# Designing a minibinder against a Lapidilactobacillus acetyltransferase domain

The target was an N-acetyltransferase domain-containing protein from Lapidilactobacillus, possibly just one domain of it. The site lay across two of its helices and the neighbouring loops.

Target sequence: MKINTKRCQIREFRAKDLVPFMAYHNDLDWMKYQGFKGLTLAAYQQALLEANDDLIQGKQLAVVDLDDQKLIGDLYIRQEGDVFHLGYTIAPQFARQGYATEAVIALIDWLAVYQGARVIRAEVALGNLNSERLLIKLGFQYLTTTDQIKSYELHLR

Starting binder, 86 residues: GPLSEAEKRQILIDRLEEIVEHHEEQIRNHENDDGFADRYDFDLEDTEAIVRVGNETLERIERENLPADEVATAIIELVRDHSSII

Predicted complex (target, then binder):
Amino acid sequence: MKINTKRCQIREFRAKDLVPFMAYHNDLDWMKYQGFKGLTLAAYQQALLEANDDLIQGKQLAVVDLDDQKLIGDLYIRQEGDVFHLGYTIAPQFARQGYATEAVIALIDWLAVYQGARVIRAEVALGNLNSERLLIKLGFQYLTTTDQIKSYELHLR
Amino acid sequence: GPLSEAEKRQILIDRLEEIVEHHEEQIRNHENDDGFADRYDFDLEDTEAIVRVGNETLERIERENLPADEVATAIIELVRDHSSII
């Protein structure tokens, strides 16, 4: 699977992505609101390169620069019945340049077109205002808060 | 079965319409709730721009018969260009 935008490509992880991925996922201040962090390179390799293609188990995707393939960030998809769960992280050196908007819209549109998605859900740690802003801007509606996690839902036609 | 290009295009047009409708609702919520902007980091100017430019974009898509990939690009540009950069 490859999804291209004007600046980005969304694809499966490759070995060359591991060290850049670990750099921002092990920046614990940056990953304050995220759970997938603080692991060894071997653990990231196992999770990212040895994972199966089944969306039911959950899948990380690399967001790379379309031209030079530098790792910009990552996306997460998990299918639970008719609901698709979505997550994202952008590396700090690429923050506030519209990459999250670009990548998340592209993924949502791909889910709608190629996976027949009608419901997308996203969970945001309480206090993660930047993620909440993006979700609201994209049309997500607040559902509930449980255990310090806000749940948002997007209904597609 | 795989979707036709016309079907893909229509799904993307529907997505753009949904984004515009969502922002119209946010404007109405802001008008009816003095605290809305504080709770949601609401920017009226950006939201009004998304509605205006989004409707102009829908008209351009129809007038120029833009293909699905150009509709997808237009959606990204609309939201990215009229948001606080995220």
């Amino acid at each position: 699977m490859k999804i291209n935008t004007k600046r980005c490509q969304i694809r499966e992880f490759r070995a060359k992505d591991l060290v850049p991925f670990m750099a921002y996922h092990n920046d614990l201040d940056w990953m304050k609101y995220q759970g997938f962090k603080g692991l060894t390179l071997a653990a990231y390799q196992q999770a990212l390169l040895e994972a199966n293609d089944d969306l039911i188990q959950g899948k990380q995707l690399a967001v790379v620069d379309l031209d030079d393939q530098k790792l910009i960030g990552d996306l997460y998809i998990r299918q639970e019945g008719d609901v698709f769960h979505l997550g994202y992280t952008i590396a700090p050196q690429f923050a506030r340049q519209g990459y999250a908007t670009e990548a998340v819209i592209a993924l949502i549109d791909w889910l709608a077109v190629y996976q027949g998605a009608r419901v997308i859900r996203a969970e945001v740690a309480l206090g993660n205002l930047n993620s909440e802003r993006l979700l609201i801007k994209l049309g997500f509606q607040y559902l509930t808060t449980t255990d310090q996690i806000k749940s948002y839902e997007l209904h597609l036609r | 079965g795989p979707l036709s290009e016309a079907e893909k295009r229509q799904i993307l047009i529907d997505r753009l319409e949904e984004i515009v409708e969502h922002h119209e609702e946010q404007i109405r919520n802001h008008e009816n709730d003095d605290g809305f902007a504080d709770r949601y980091d609401f920017d009226l100017e950006d939201t009004e721009a998304i509605v205006r430019v989004g409707n102009e974009t829908l008209e351009r898509i129809e007038r120029e018969n833009l293909p699905a990939d150009e509709v997808a690009t237009a959606i990204i540009e609309l939201v990215r260009d009229h948001s606080s950069i995220i």

The structures and binding effects here were all computed, not measured, and may be mistaken.

At the outset, the binder's helix 1 ran from target V113 and Y114 towards R157 and K137. Its helix 4 lay against target T101, E102 and I105, and its C-terminal tail reached target R96 and L134. Each step made one mutation in the current lead, the best design up to that point.

## A binder loop and helix 4

The first step, D34P, was predicted to leave binding about the same. Neither aspartate nor proline made steady contact with the target from this loop, so the change had little to act on. The starting design remained the current lead.

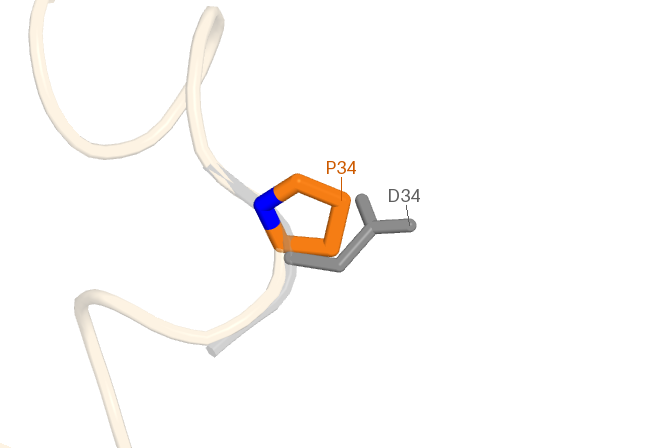
D34P, with no target residue near enough to draw; in close-ups the old side chain is gray, the new one orange and target residues blue. Dashes in these pictures mark polar contacts in a single prediction; only those that persist from model to model count as bonds in the text.

With E77D, the binder was predicted to bind more tightly. The glutamate in helix 4 had only grazed target K6, whereas the aspartate formed a salt bridge with it. The shorter side chain probably placed its charge better, enough to outweigh binder R80 now also sitting near that positive lysine. E77D was carried forward.

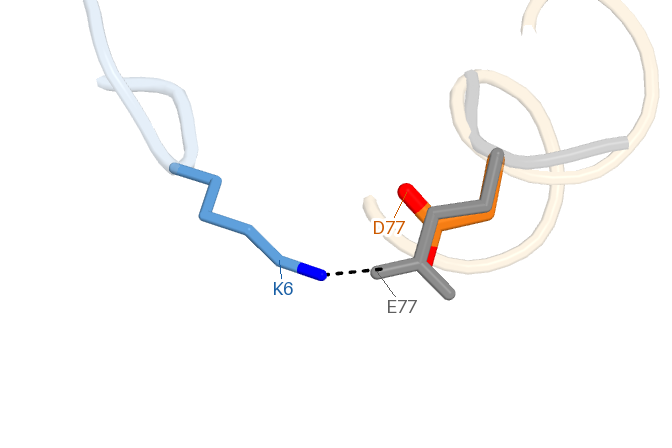
E77D beside target K6.

## Helix 1 and the loop after helix 2

Next came H23I, which was predicted to bind far more weakly and was dropped. The histidine in helix 1 had rested against target K137 and hydrogen-bonded to its backbone. Isoleucine's side chain cannot make that bond, which may explain the loss, but the mutant had no reliable modelled pose to inspect.

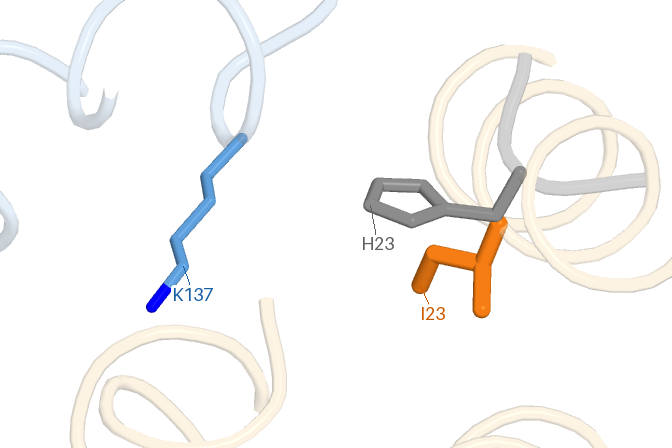
H23I with target K137.

The F42I mutant was predicted to bind more tightly and became the current lead. In the loop after helix 2, phenylalanine had made no lasting target contact, while isoleucine just brushed target I136. A smaller hydrophobic group may have settled more easily there, although so light a touch hardly explains the gain.

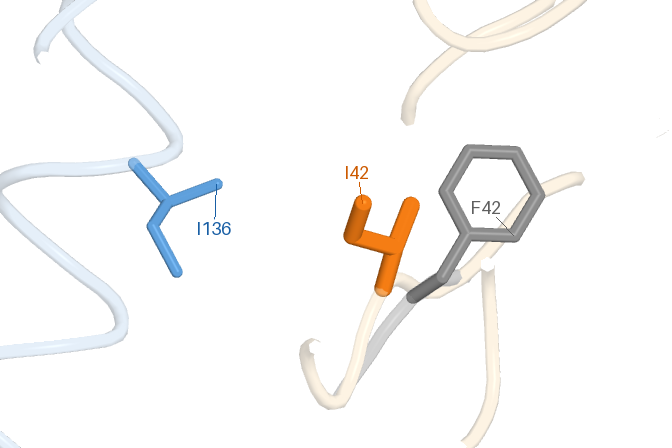
F42I near target I136.

L12F gave a design predicted to bind far more weakly, and leucine stayed. Both side chains lay against target D109 and V113 from helix 1, so the contacts alone did not account for the drop. Perhaps the bulky, rigid ring fitted poorly between the helices.

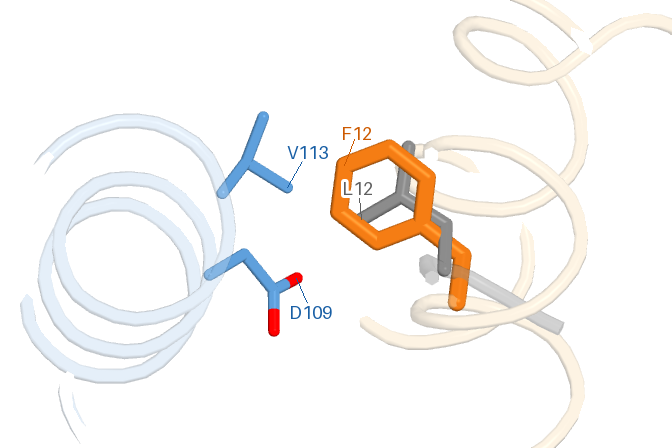
L12F with target D109 and V113.

## The C-terminal tail and helix 1

At the binder's last residue, I86R made little difference to predicted binding. In the current lead the isoleucine sat against target N130, and the arginine merely skimmed target R96. A chain end is often mobile, which may be why it tolerated a charge. The mutation was not kept.

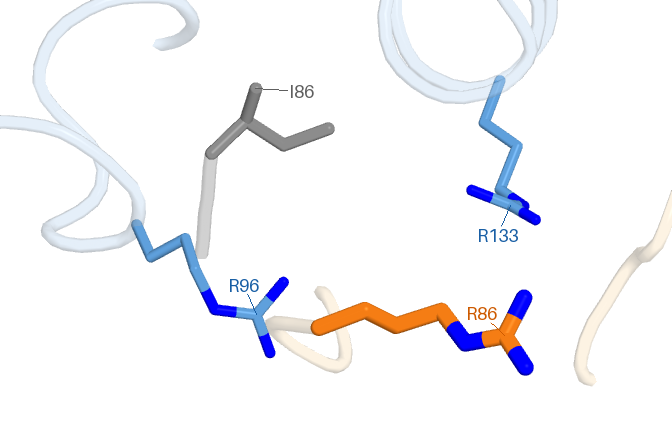
I86R with target R96 and R133, the old binder laid onto the new pose.

Back in helix 1, H23Y was predicted to bind more weakly and was set aside. Tyrosine kept the hydrogen bond to the backbone of target K137 but lost histidine's packing against that residue, and a new backbone hydrogen bond from binder S84 to K137 did not compensate. Since the loss was smaller than with isoleucine, this position seemed to need both a hydrogen-bonding group and histidine's compact shape.

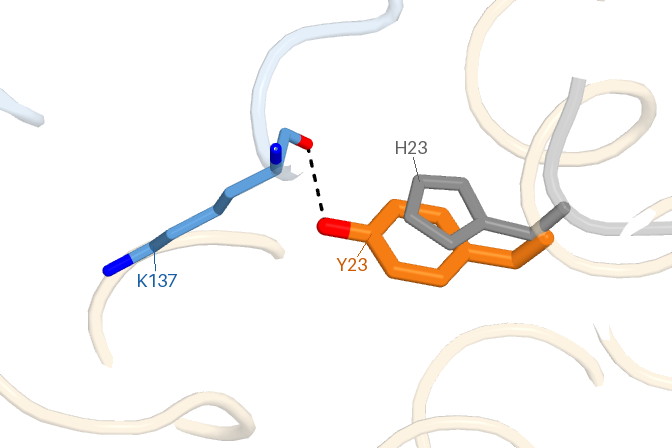
H23Y with target K137.

Predicted binding held roughly steady with D14E, so the current lead stood. The aspartate in helix 1 had leaned on target R157 and formed a salt bridge with it, while the longer glutamate scarcely reached it. That bridge was apparently dispensable, perhaps because other acidic binder residues lay nearby.

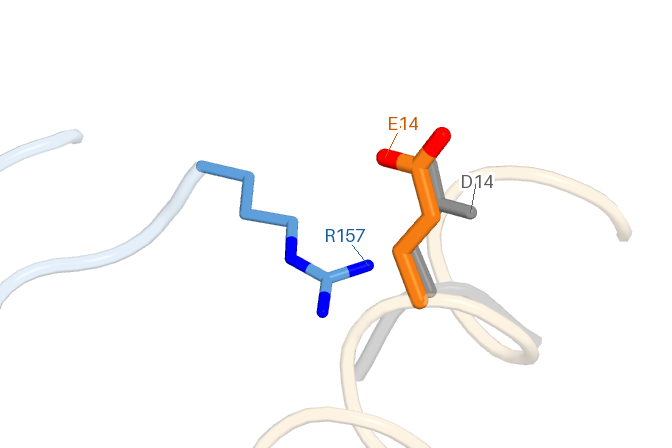
D14E beside target R157.

The I85N design was predicted to bind more tightly. Isoleucine had rested on target R96 and Q97, but asparagine lay against target R133, and binder I86 gained contact with target K137. The tail had shifted, so the benefit may have come from its new position as much as from a polar side chain suiting these charged surroundings. I85N joined E77D and F42I in the current lead.

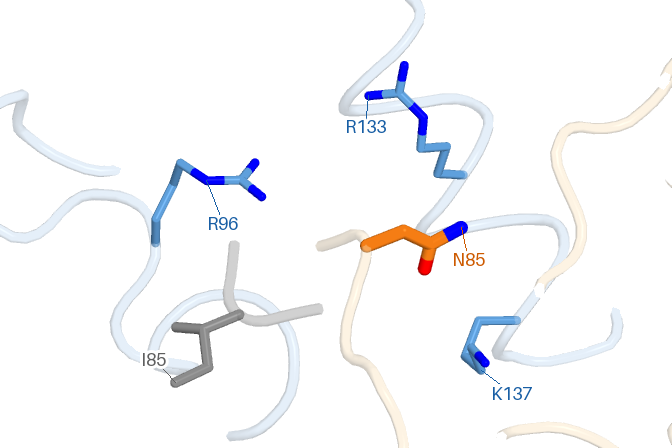
I85N with target R96, R133 and K137, the old binder laid onto the new pose.

Two residues earlier, S83K was predicted to bind far more weakly and was discarded. Serine had hardly touched target K137, whereas lysine pressed against it and hydrogen-bonded to it through the binder's backbone. Binder I76 also gained contact with target A106.

Helix 1, however, lost the hydrogen bonds from K8 to target Y114 and from E18 to the backbone of target R157, along with I11's contact with target V113. A long, positive side chain beside a target lysine may have nudged the whole binder out of place.

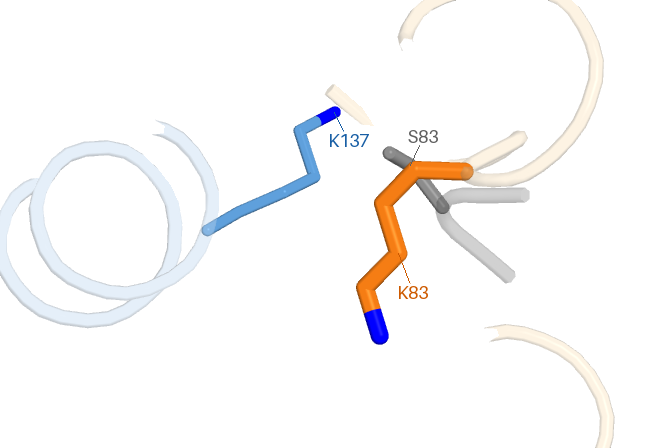
S83K beside target K137.

For E18D, the prediction was essentially unchanged binding, and glutamate was retained. Both acids lay against target R157 from helix 1, but aspartate traded a hydrogen bond to its backbone for a salt bridge. Elsewhere, binder I42 left target I136 and binder N85 left target R133. The gains and losses may simply have balanced.

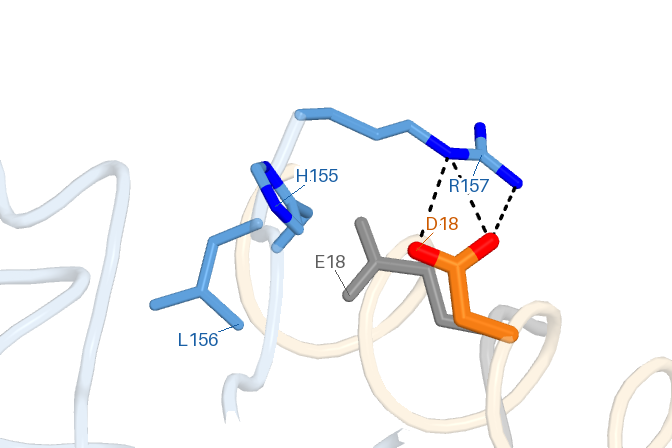
E18D with target H155, L156 and R157.

## The surfaces around target V113 and R133

In the binder's N-terminal loop, L3W was predicted to bind more weakly and went no further. Tryptophan kept leucine's contact with target V113 and added a hydrogen bond to its backbone. The contacts therefore did not explain the loss, though the large ring may have been awkward to accommodate.

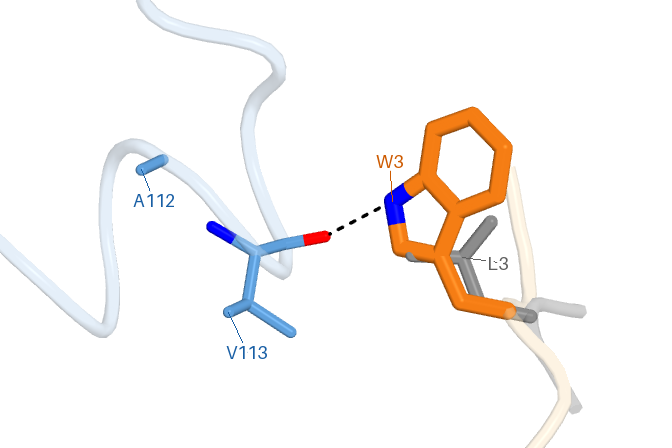
L3W with target A112 and V113.

D41Y was predicted to bind about as tightly as the current lead and did not replace it. The aspartate, in the loop after helix 2, had formed a salt bridge with target R133. Tyrosine gave that up and spread across target L129, E132 and R133, while binder S83 gained contact with target K137 and binder I42 lost target I136. Broader packing plausibly made up for the missing charge pair.

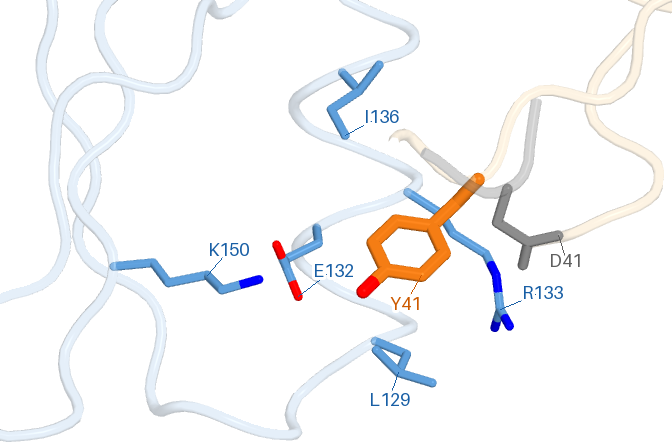
D41Y with target L129, E132, R133, I136 and K150.

Another mutation in helix 1, L12M, left predicted binding much as it was and was not adopted. Methionine kept leucine's contact with target D109 but lost the one with V113. Set beside the phenylalanine result, this suggested that a flexible aliphatic chain could fit where a rigid ring could not.

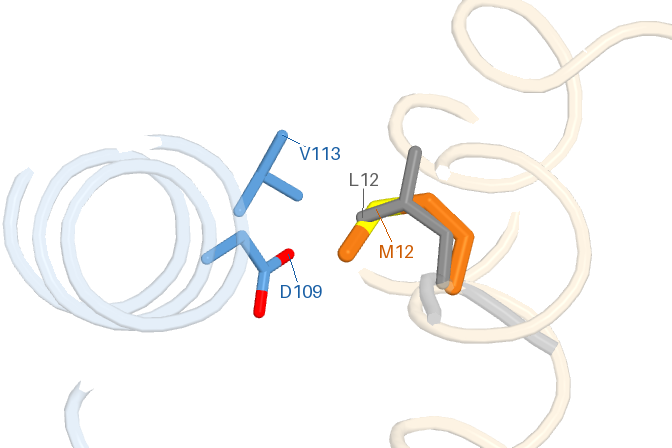
L12M with target D109 and V113.

One position away, I11L was predicted to bind more weakly, so isoleucine stayed. It had covered target A112 and V113, whereas leucine reached only V113. Binder R15 exchanged its salt bridge with target D109 for a hydrogen bond to the backbone of target L138, and binder T73 lost contact with target K6. Moving a side-chain branch was apparently enough to disturb how helix 1 sat.

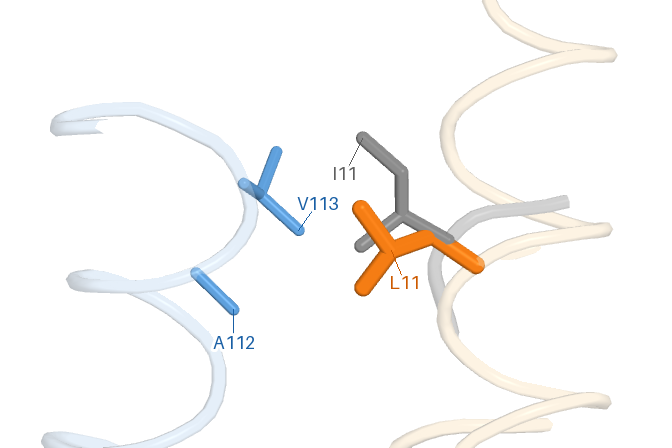
I11L with target A112 and V113.

## What this target wants from a binder

The best design carried E77D, F42I and I85N. It was predicted to bind far more tightly than the starting binder, and its interface was modelled with confidence.

Final sequence: GPLSEAEKRQILIDRLEEIVEHHEEQIRNHENDDGFADRYDIDLEDTEAIVRVGNETLERIERENLPADEVATAIIDLVRDHSSNI

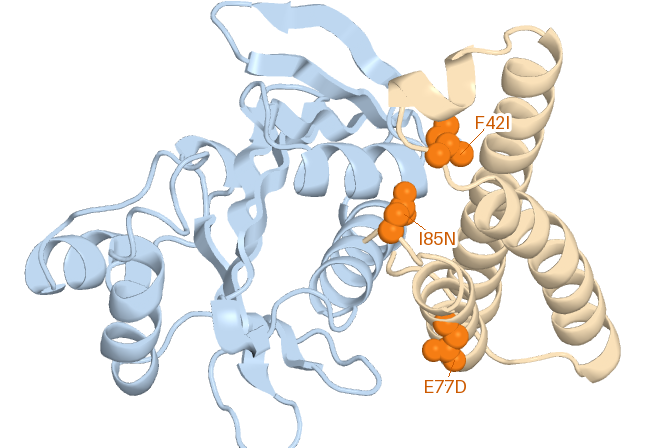
The whole final complex, with the target pale blue, the binder pale orange and side chains that differ from the start as orange spheres.

The predictions favored aliphatic side chains around target A112 and V113: leucine at binder position 3, isoleucine at 11, and leucine or methionine at 12. They also favored histidine at binder position 23, which both packed against target K137 and hydrogen-bonded to its backbone. At the edges they preferred a short acid at 77 facing target K6, isoleucine at 42 beside target I136, and asparagine at 85 near target R133.

Other contacts supported the modelled interface but were never tested by mutation. Binder K8 hydrogen-bonded to target Y114, and binder I76 and V79 covered target I105. Binder R15, D46 and R80 formed salt bridges with target D109, K137 and E102, respectively.

Binder positions 14, 18, 34, 41 and 86 tolerated the one substitution tried at each. The predictions argued against large aromatic rings at 3 and 12, leucine at 11, isoleucine or tyrosine at 23, and lysine at 83. Above all, they favored side chains that fitted their own spot without unsettling helix 1.